# Nanobody mutations against an HTH luxR-type domain-containing protein

Target, an HTH luxR-type domain-containing protein from Alphaproteobacteria: MTGDDPLAVDADEEARLRELMRLLRKADAAAGAEEELIGEFRIPRSRIPERHIEGIRTLTKTEAAVLRFLGWGRANADIATLLVISENTVRVHLNNMCRKLELDGVRELNALAGLFFHPLT

Starting nanobody, numbered sequentially like the target: QVQLVESGGGSVQAGGSLRLSCVASGDTSSLYTMGWFRQAPGKEREGVAALLVPYGDTYYADSVKGRFTVSLDNAKNTVYLQMNSLKPEDTALYYCAALDLVDVQSPGAPLQFYWGQGTQVTVSA

Predicted complex (target, then binder):
């Protein structure tokens, strides 16, 4: 299940994500960015596709925490450990977020999480 | 390095209360999570409660929701576990655990918890 596990991201996908994040950070600096909250996490508005703004505002604190760990590349098992919940409960949160953000599946959610939260050196 | 020292364990009758403490020392400025795990004889270690240090958000295993409360005193680098309405099933060795932000943010790397030595909680029927 390649799209459901952040650890399945290959080196080419990681490099593309890193370059995208570099370009977005550059655009953020140039724009003097407004921020949106995803749960309690502040993200420059420029990183958030306009079509997802309303859905992002509906995320619960737990959903936002799951999304942040997903963006940091954590697999479902690690997220379950970090939040003291079952792996099945993690999957429920992922599915709920996909519905709230009108996404086709967890692979697209992983891409958005990376866009929002993936750490850059 | 981070050192974690638990205290507050003991014996109590069912329905009673205990408060565990865990003092963190060393290089604690970038700790991201702190929490509690427990291990009963013959069972695997399981998570009990977790707290996200920068934000104060708390999370609980279903088996302890409503009975246990995790909290943090930042000034003392101390995390607490208030345990109320204790049941014999809560009998276990309780461990404090912590993760540094660097370890949480490292994709592909295992979660490298700092662990305390544990404090025993025994709940009599």

The structures and binding effects described here, however plausible, were computed rather than measured.

1. Following Y32->S + Y55->R + L111->D, the predicted complex was far less stable, leaving the starting design as the incumbent. Y32 (CDR1) had touched target F69 and W72, Y55 (CDR2) target F41, and L111 (CDR3) target R74, D78, T81 and L82. Stripping these hydrophobic surfaces together may have been too much, but no reliable pose emerged to show why.

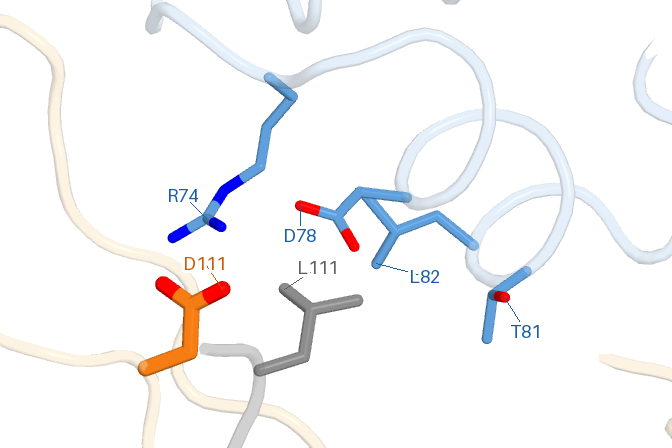
L111->D overlaid on the earlier pose near target R74, D78, T81 and L82, with the old side chain gray, the new one orange and target residues blue. Only one of the repeated predictions is pictured each time, with dashes for its possible hydrogen bonds; only those that persist from model to model count as bonds in the text.

2. In the model, Y55->T rendered the binder stickier toward the target, and this mutant became the incumbent. The tyrosine had rested against target F41, whereas threonine met target E40. A small polar side chain perhaps fitted this partly acidic edge better.

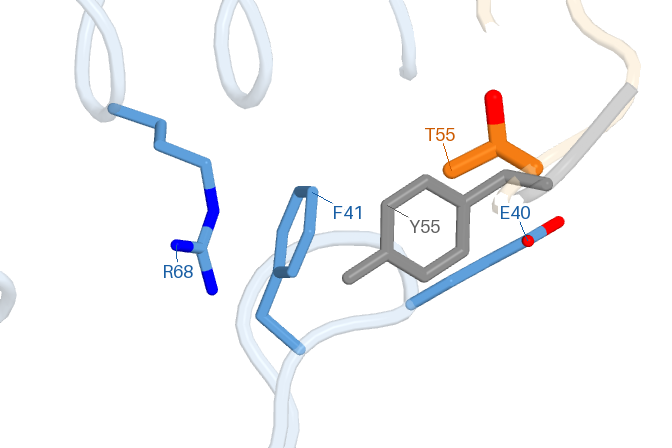
Y55->T beside target E40, F41 and R68.

3. Relative to the incumbent, Y59->N was predicted to bind worse and was dropped. In CDR2, the ring had covered target T62 and L83, but asparagine reached only L83. A new salt bridge from binder D57 to target K61 apparently could not repay the lost packing.

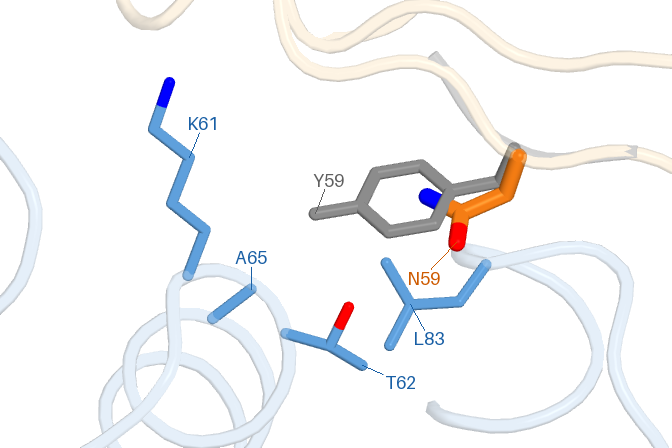
Y59->N with target K61, T62, A65 and L83.

4. The predicted consequence of P54->E + L99->G + A109->G was strengthened binding, and all three were kept. In CDR2, P54 had only grazed target E40, while glutamate lay against target F41 and formed a salt bridge with target R68. In CDR3, G99 gave up a marginal contact with target L82, G109 retained the backbone hydrogen bond to target R74, and binder F113 gained contact with L82. The charge pair was a likely contributor, though not isolated here.

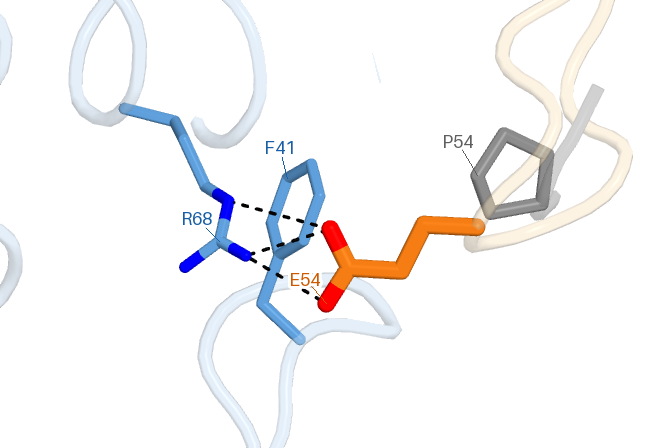
P54->E next to target F41 and R68.

5. Per the model, binding after Y32->T + T33->N + Q105->L moved sharply downward, so the incumbent stayed. In CDR1, T32 kept target W72 but lost F69, while N33 turned a glancing contact with target L82 into packing and a hydrogen bond to its backbone. In CDR3, L105 traded target W72 and P119 for L120. Thinner coverage of the target's aromatic residues may have outweighed the new bond.

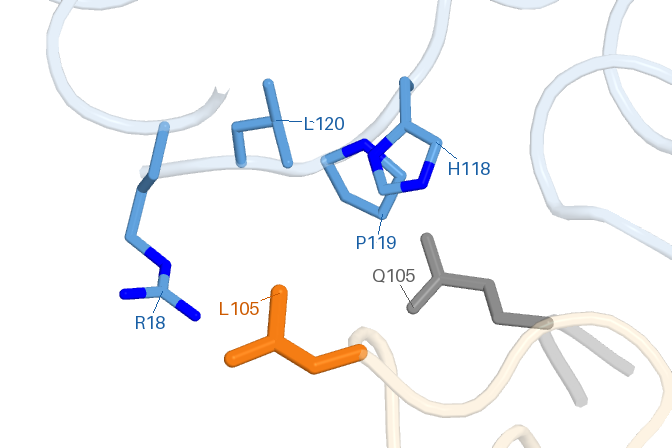
Q105->L near target H118, P119 and L120, with the old binder overlaid on the new pose.

6. The binder was changed by E54->K, which severely impaired predicted binding and was discarded. Lysine held no stable target contact, losing both F41 and the salt bridge to R68. Placing a positive charge near that arginine was the probable cause.

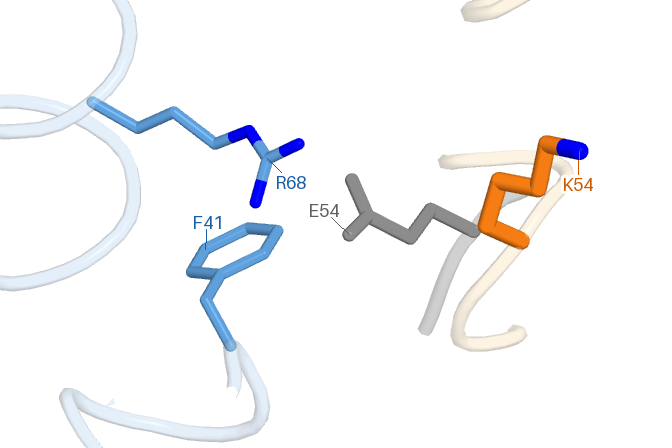
E54->K with target F41 and R68.

7. Following D57->T + L111->I, the modelled complex was much less stable, and neither mutation was kept. In CDR2, T57 replaced a like-charge approach to target E40 with a hydrogen bond. I111 touched target R74 and D78 but lost T81 and L82, while binder T33 and A50 picked up target L82 and V84, respectively. Isoleucine's branching may have fitted poorly, but either mutation could have caused the decline.

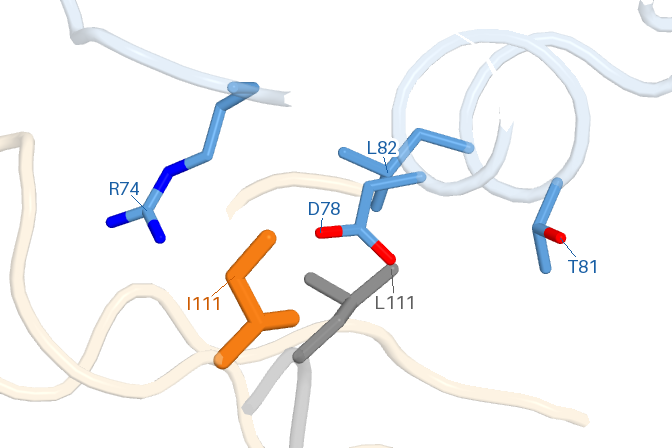
L111->I among target R74, D78, T81 and L82.

8. D57->F rendered the binder far less sticky in the prediction and was rejected. Phenylalanine lay against target E40 and K61, while binder T55 lost target E40 and binder Q105 lost target P119. A bulky ring between charged residues may have disturbed the fit. Neither replacement for D57 had paid off, despite removing the apparent repulsion.

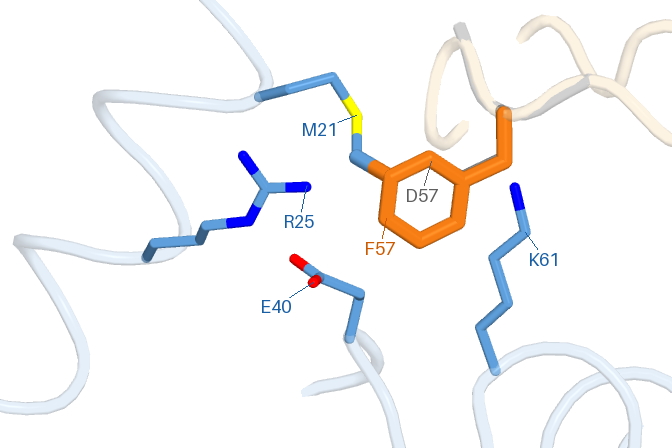
D57->F near target E40 and K61, with the old binder overlaid on the new pose.

9. Relative to the incumbent, T33->F + P107->L was expected to bind about the same and was not adopted. F33 made firmer contact with target L82. In CDR3, position 107 went from brushing target W72, G73 and R74 to brushing P119. Binder S106 gained target G73 but lost its backbone hydrogen bond to R74, so gains and losses may have cancelled.

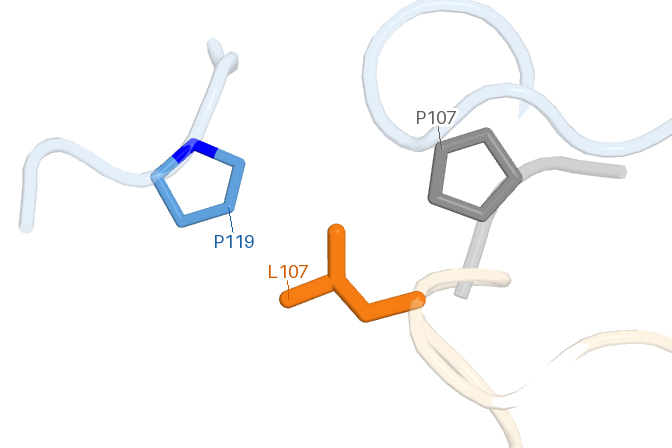
P107->L near target P119, with the old binder overlaid on the new pose.

10. The computed consequence of D103->S + Q112->Y, both in CDR3, was stronger binding, making this mutant the incumbent. Q112 had lacked a lasting contact, but tyrosine covered target T81 and L82 and hydrogen-bonded to the L82 backbone. S103 turned a faint contact with target R74 into a backbone hydrogen bond, and binder P110 gained one too. Binder A50 met target L83 and V84, while binder F37 and F113 lost T81, and F113 also lost L82. Tyrosine's combination of ring and hydroxyl plausibly suited this patch, though neither mutation was tested alone.

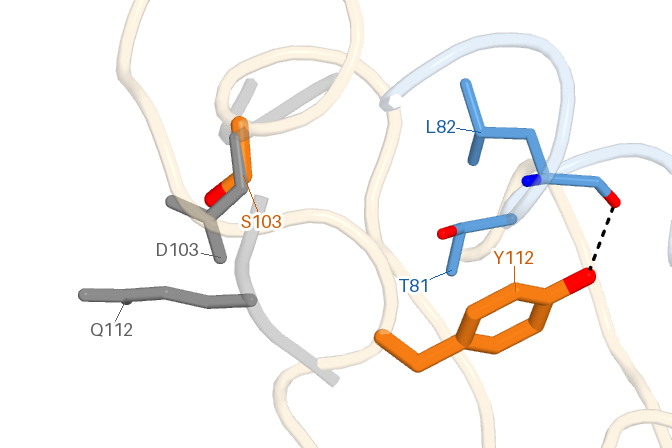
D103->S + Q112->Y with target T81 and L82, the old binder overlaid on the new pose.

11. Per the model, binding after Y32->R + P110->Y fell steeply, and the incumbent stood. R32 no longer held target F69 and W72, and Y110 in CDR3 lost the backbone bond to target R74. The pose shifted, separating binder A50 from target L83 and V84, and binder E54 from target F41. Losing either the aromatic contact or proline's constraint on the loop could have been responsible.

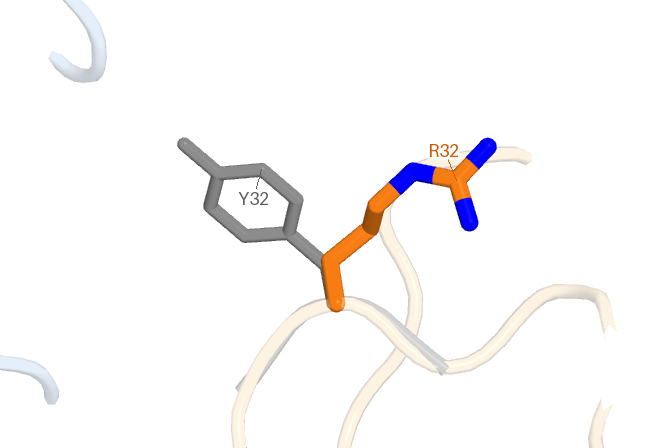
Y32->R with the old binder overlaid on the new pose and no target residue close enough to draw.

12. The binder was changed by Y59->E + V104->I + S106->N, with a large predicted impairment, and none was retained. E59 exchanged target T62, A65 and L83 for a slight touch on I85. In CDR3, I104 kept target F69 but lost W72 and L82, and both I104 and N106 lost backbone bonds to target R74. The pose moved, also breaking backbone bonds from binder T58 to target K61 and binder P110 to R74. The damage was too widespread to assign to one mutation.

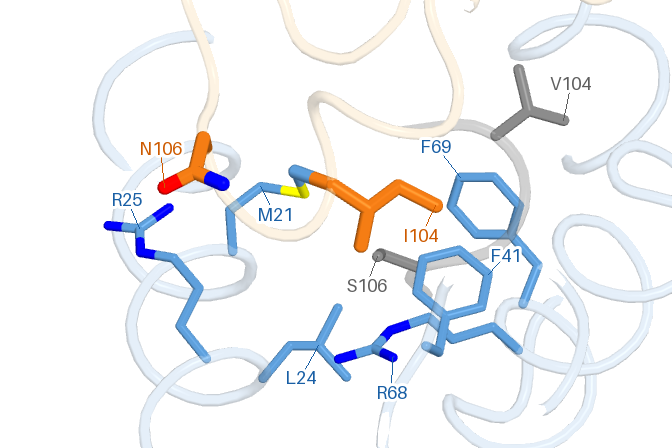
V104->I + S106->N near target F41, R68 and F69, with the old binder overlaid on the new pose.

13. Following V102->P + Y112->K, the predicted complex was less stable, and the pair was set aside. Previously unengaged, CDR3 position 102 gained target W72 and a backbone hydrogen bond to target R18. K112, however, lost all of tyrosine's contacts with target T81 and L82, and binder V104 lost its bond to target R74. Binder T33, F37 and F113 moved into contact with the vacated patch, apparently without making up the loss.

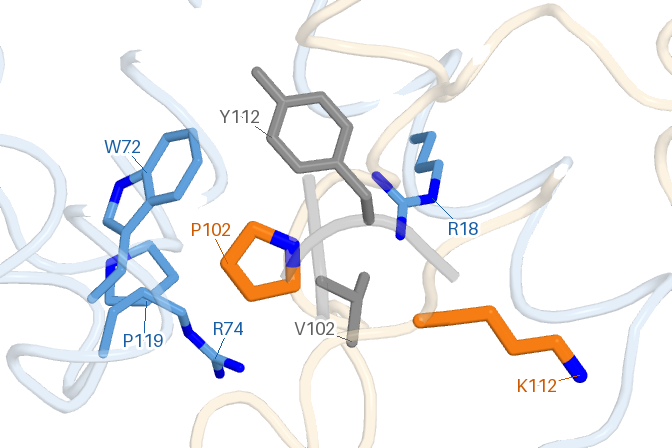
V102->P + Y112->K with target R18, W72, R74 and P119, the old binder overlaid on the new pose.

14. L111->Y rendered the modelled binder less sticky and was not carried forward. Tyrosine touched the same target residues as leucine: R74, D78, T81 and L82. The contacts did not explain the decline, although the ring may have crowded the site.

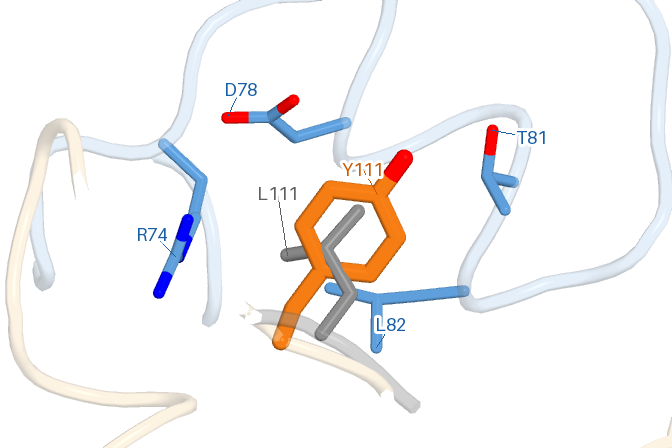
L111->Y against target R74, D78, T81 and L82.

15. Relative to the incumbent, E54->V + T58->I + S106->V was predicted to bind far worse and was dropped. V54 lost target F41 and R68, and I58 in CDR2 lost the backbone bond to target K61, while V106 preserved its bond to target R74. Nearby, binder A50 lost target L83 and V84, and binder L52 lost target F69. CDR2 therefore seemed the likelier source of trouble, consistent with mutant 6.

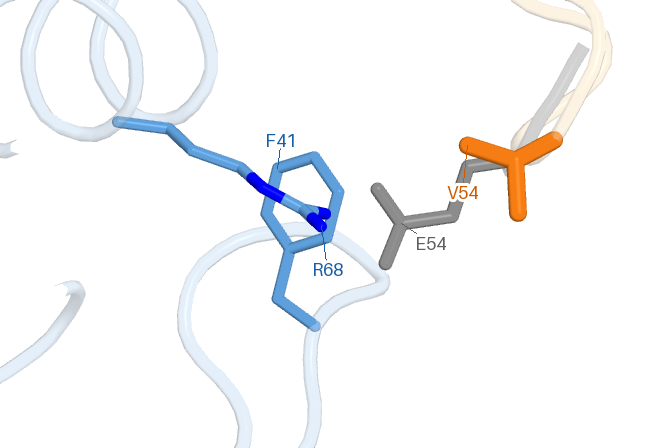
E54->V with target F41 and R68.

16. The predicted consequence of P107->S + L111->G was roughly preserved binding, so the incumbent remained. S107 touched target G73 as proline had. G111 gave up leucine's broad contact and merely skimmed target R74 and L82, while binder A50 lost target L83 and binder P110 its bond to R74. The contacts did not explain this tolerance, which suggested that leucine was dispensable in this combination.

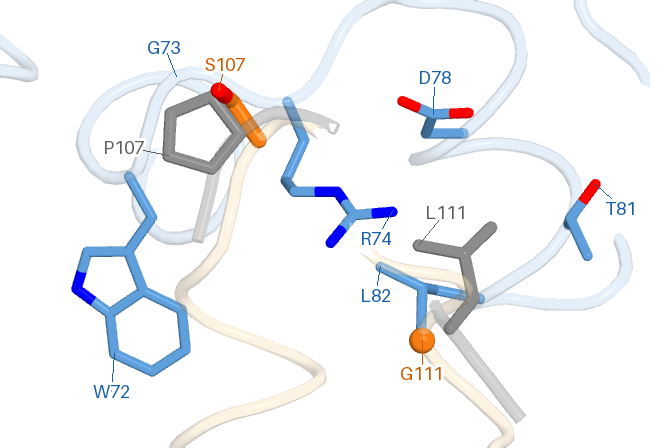
P107->S + L111->G with target G73, R74, D78, T81 and L82.

The best design was mutant 10, carrying P54->E + Y55->T + L99->G + D103->S + A109->G + Q112->Y. It had a confidently modelled interface and was predicted to bind far better than the start.

Final sequence: QVQLVESGGGSVQAGGSLRLSCVASGDTSSLYTMGWFRQAPGKEREGVAALLVETGDTYYADSVKGRFTVSLDNAKNTVYLQMNSLKPEDTALYYCAAGDLVSVQSPGGPLYFYWGQGTQVTVSA

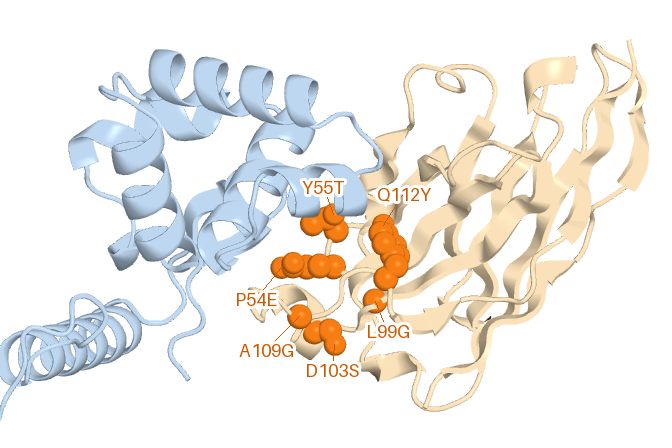
The final complex, with the target pale blue, the binder pale orange and side chains differing from the start as orange spheres.

For this target, the predictions favored a CDR2 with glutamate at 54 to pair with target R68, a small threonine at 55 beside target E40 and F41, and tyrosine at 59 over target T62, A65 and L83. They also favored hydrophobic cover for target F69 and W72 from binder Y32 and V104, a CDR3 backbone positioned to hydrogen-bond to target R74, and tyrosine at 112 against target T81 and L82. Support for binder positions 32, 104 and 112 came only from combined mutations.

On the binder, the predictions argued against lysine at 54, asparagine at 59, phenylalanine at 57 and tyrosine at 111, while position 107 appeared permissive. Relieving a like-charge contact or adding a hydrogen bond did not reliably improve predicted binding when existing contacts were lost along the way.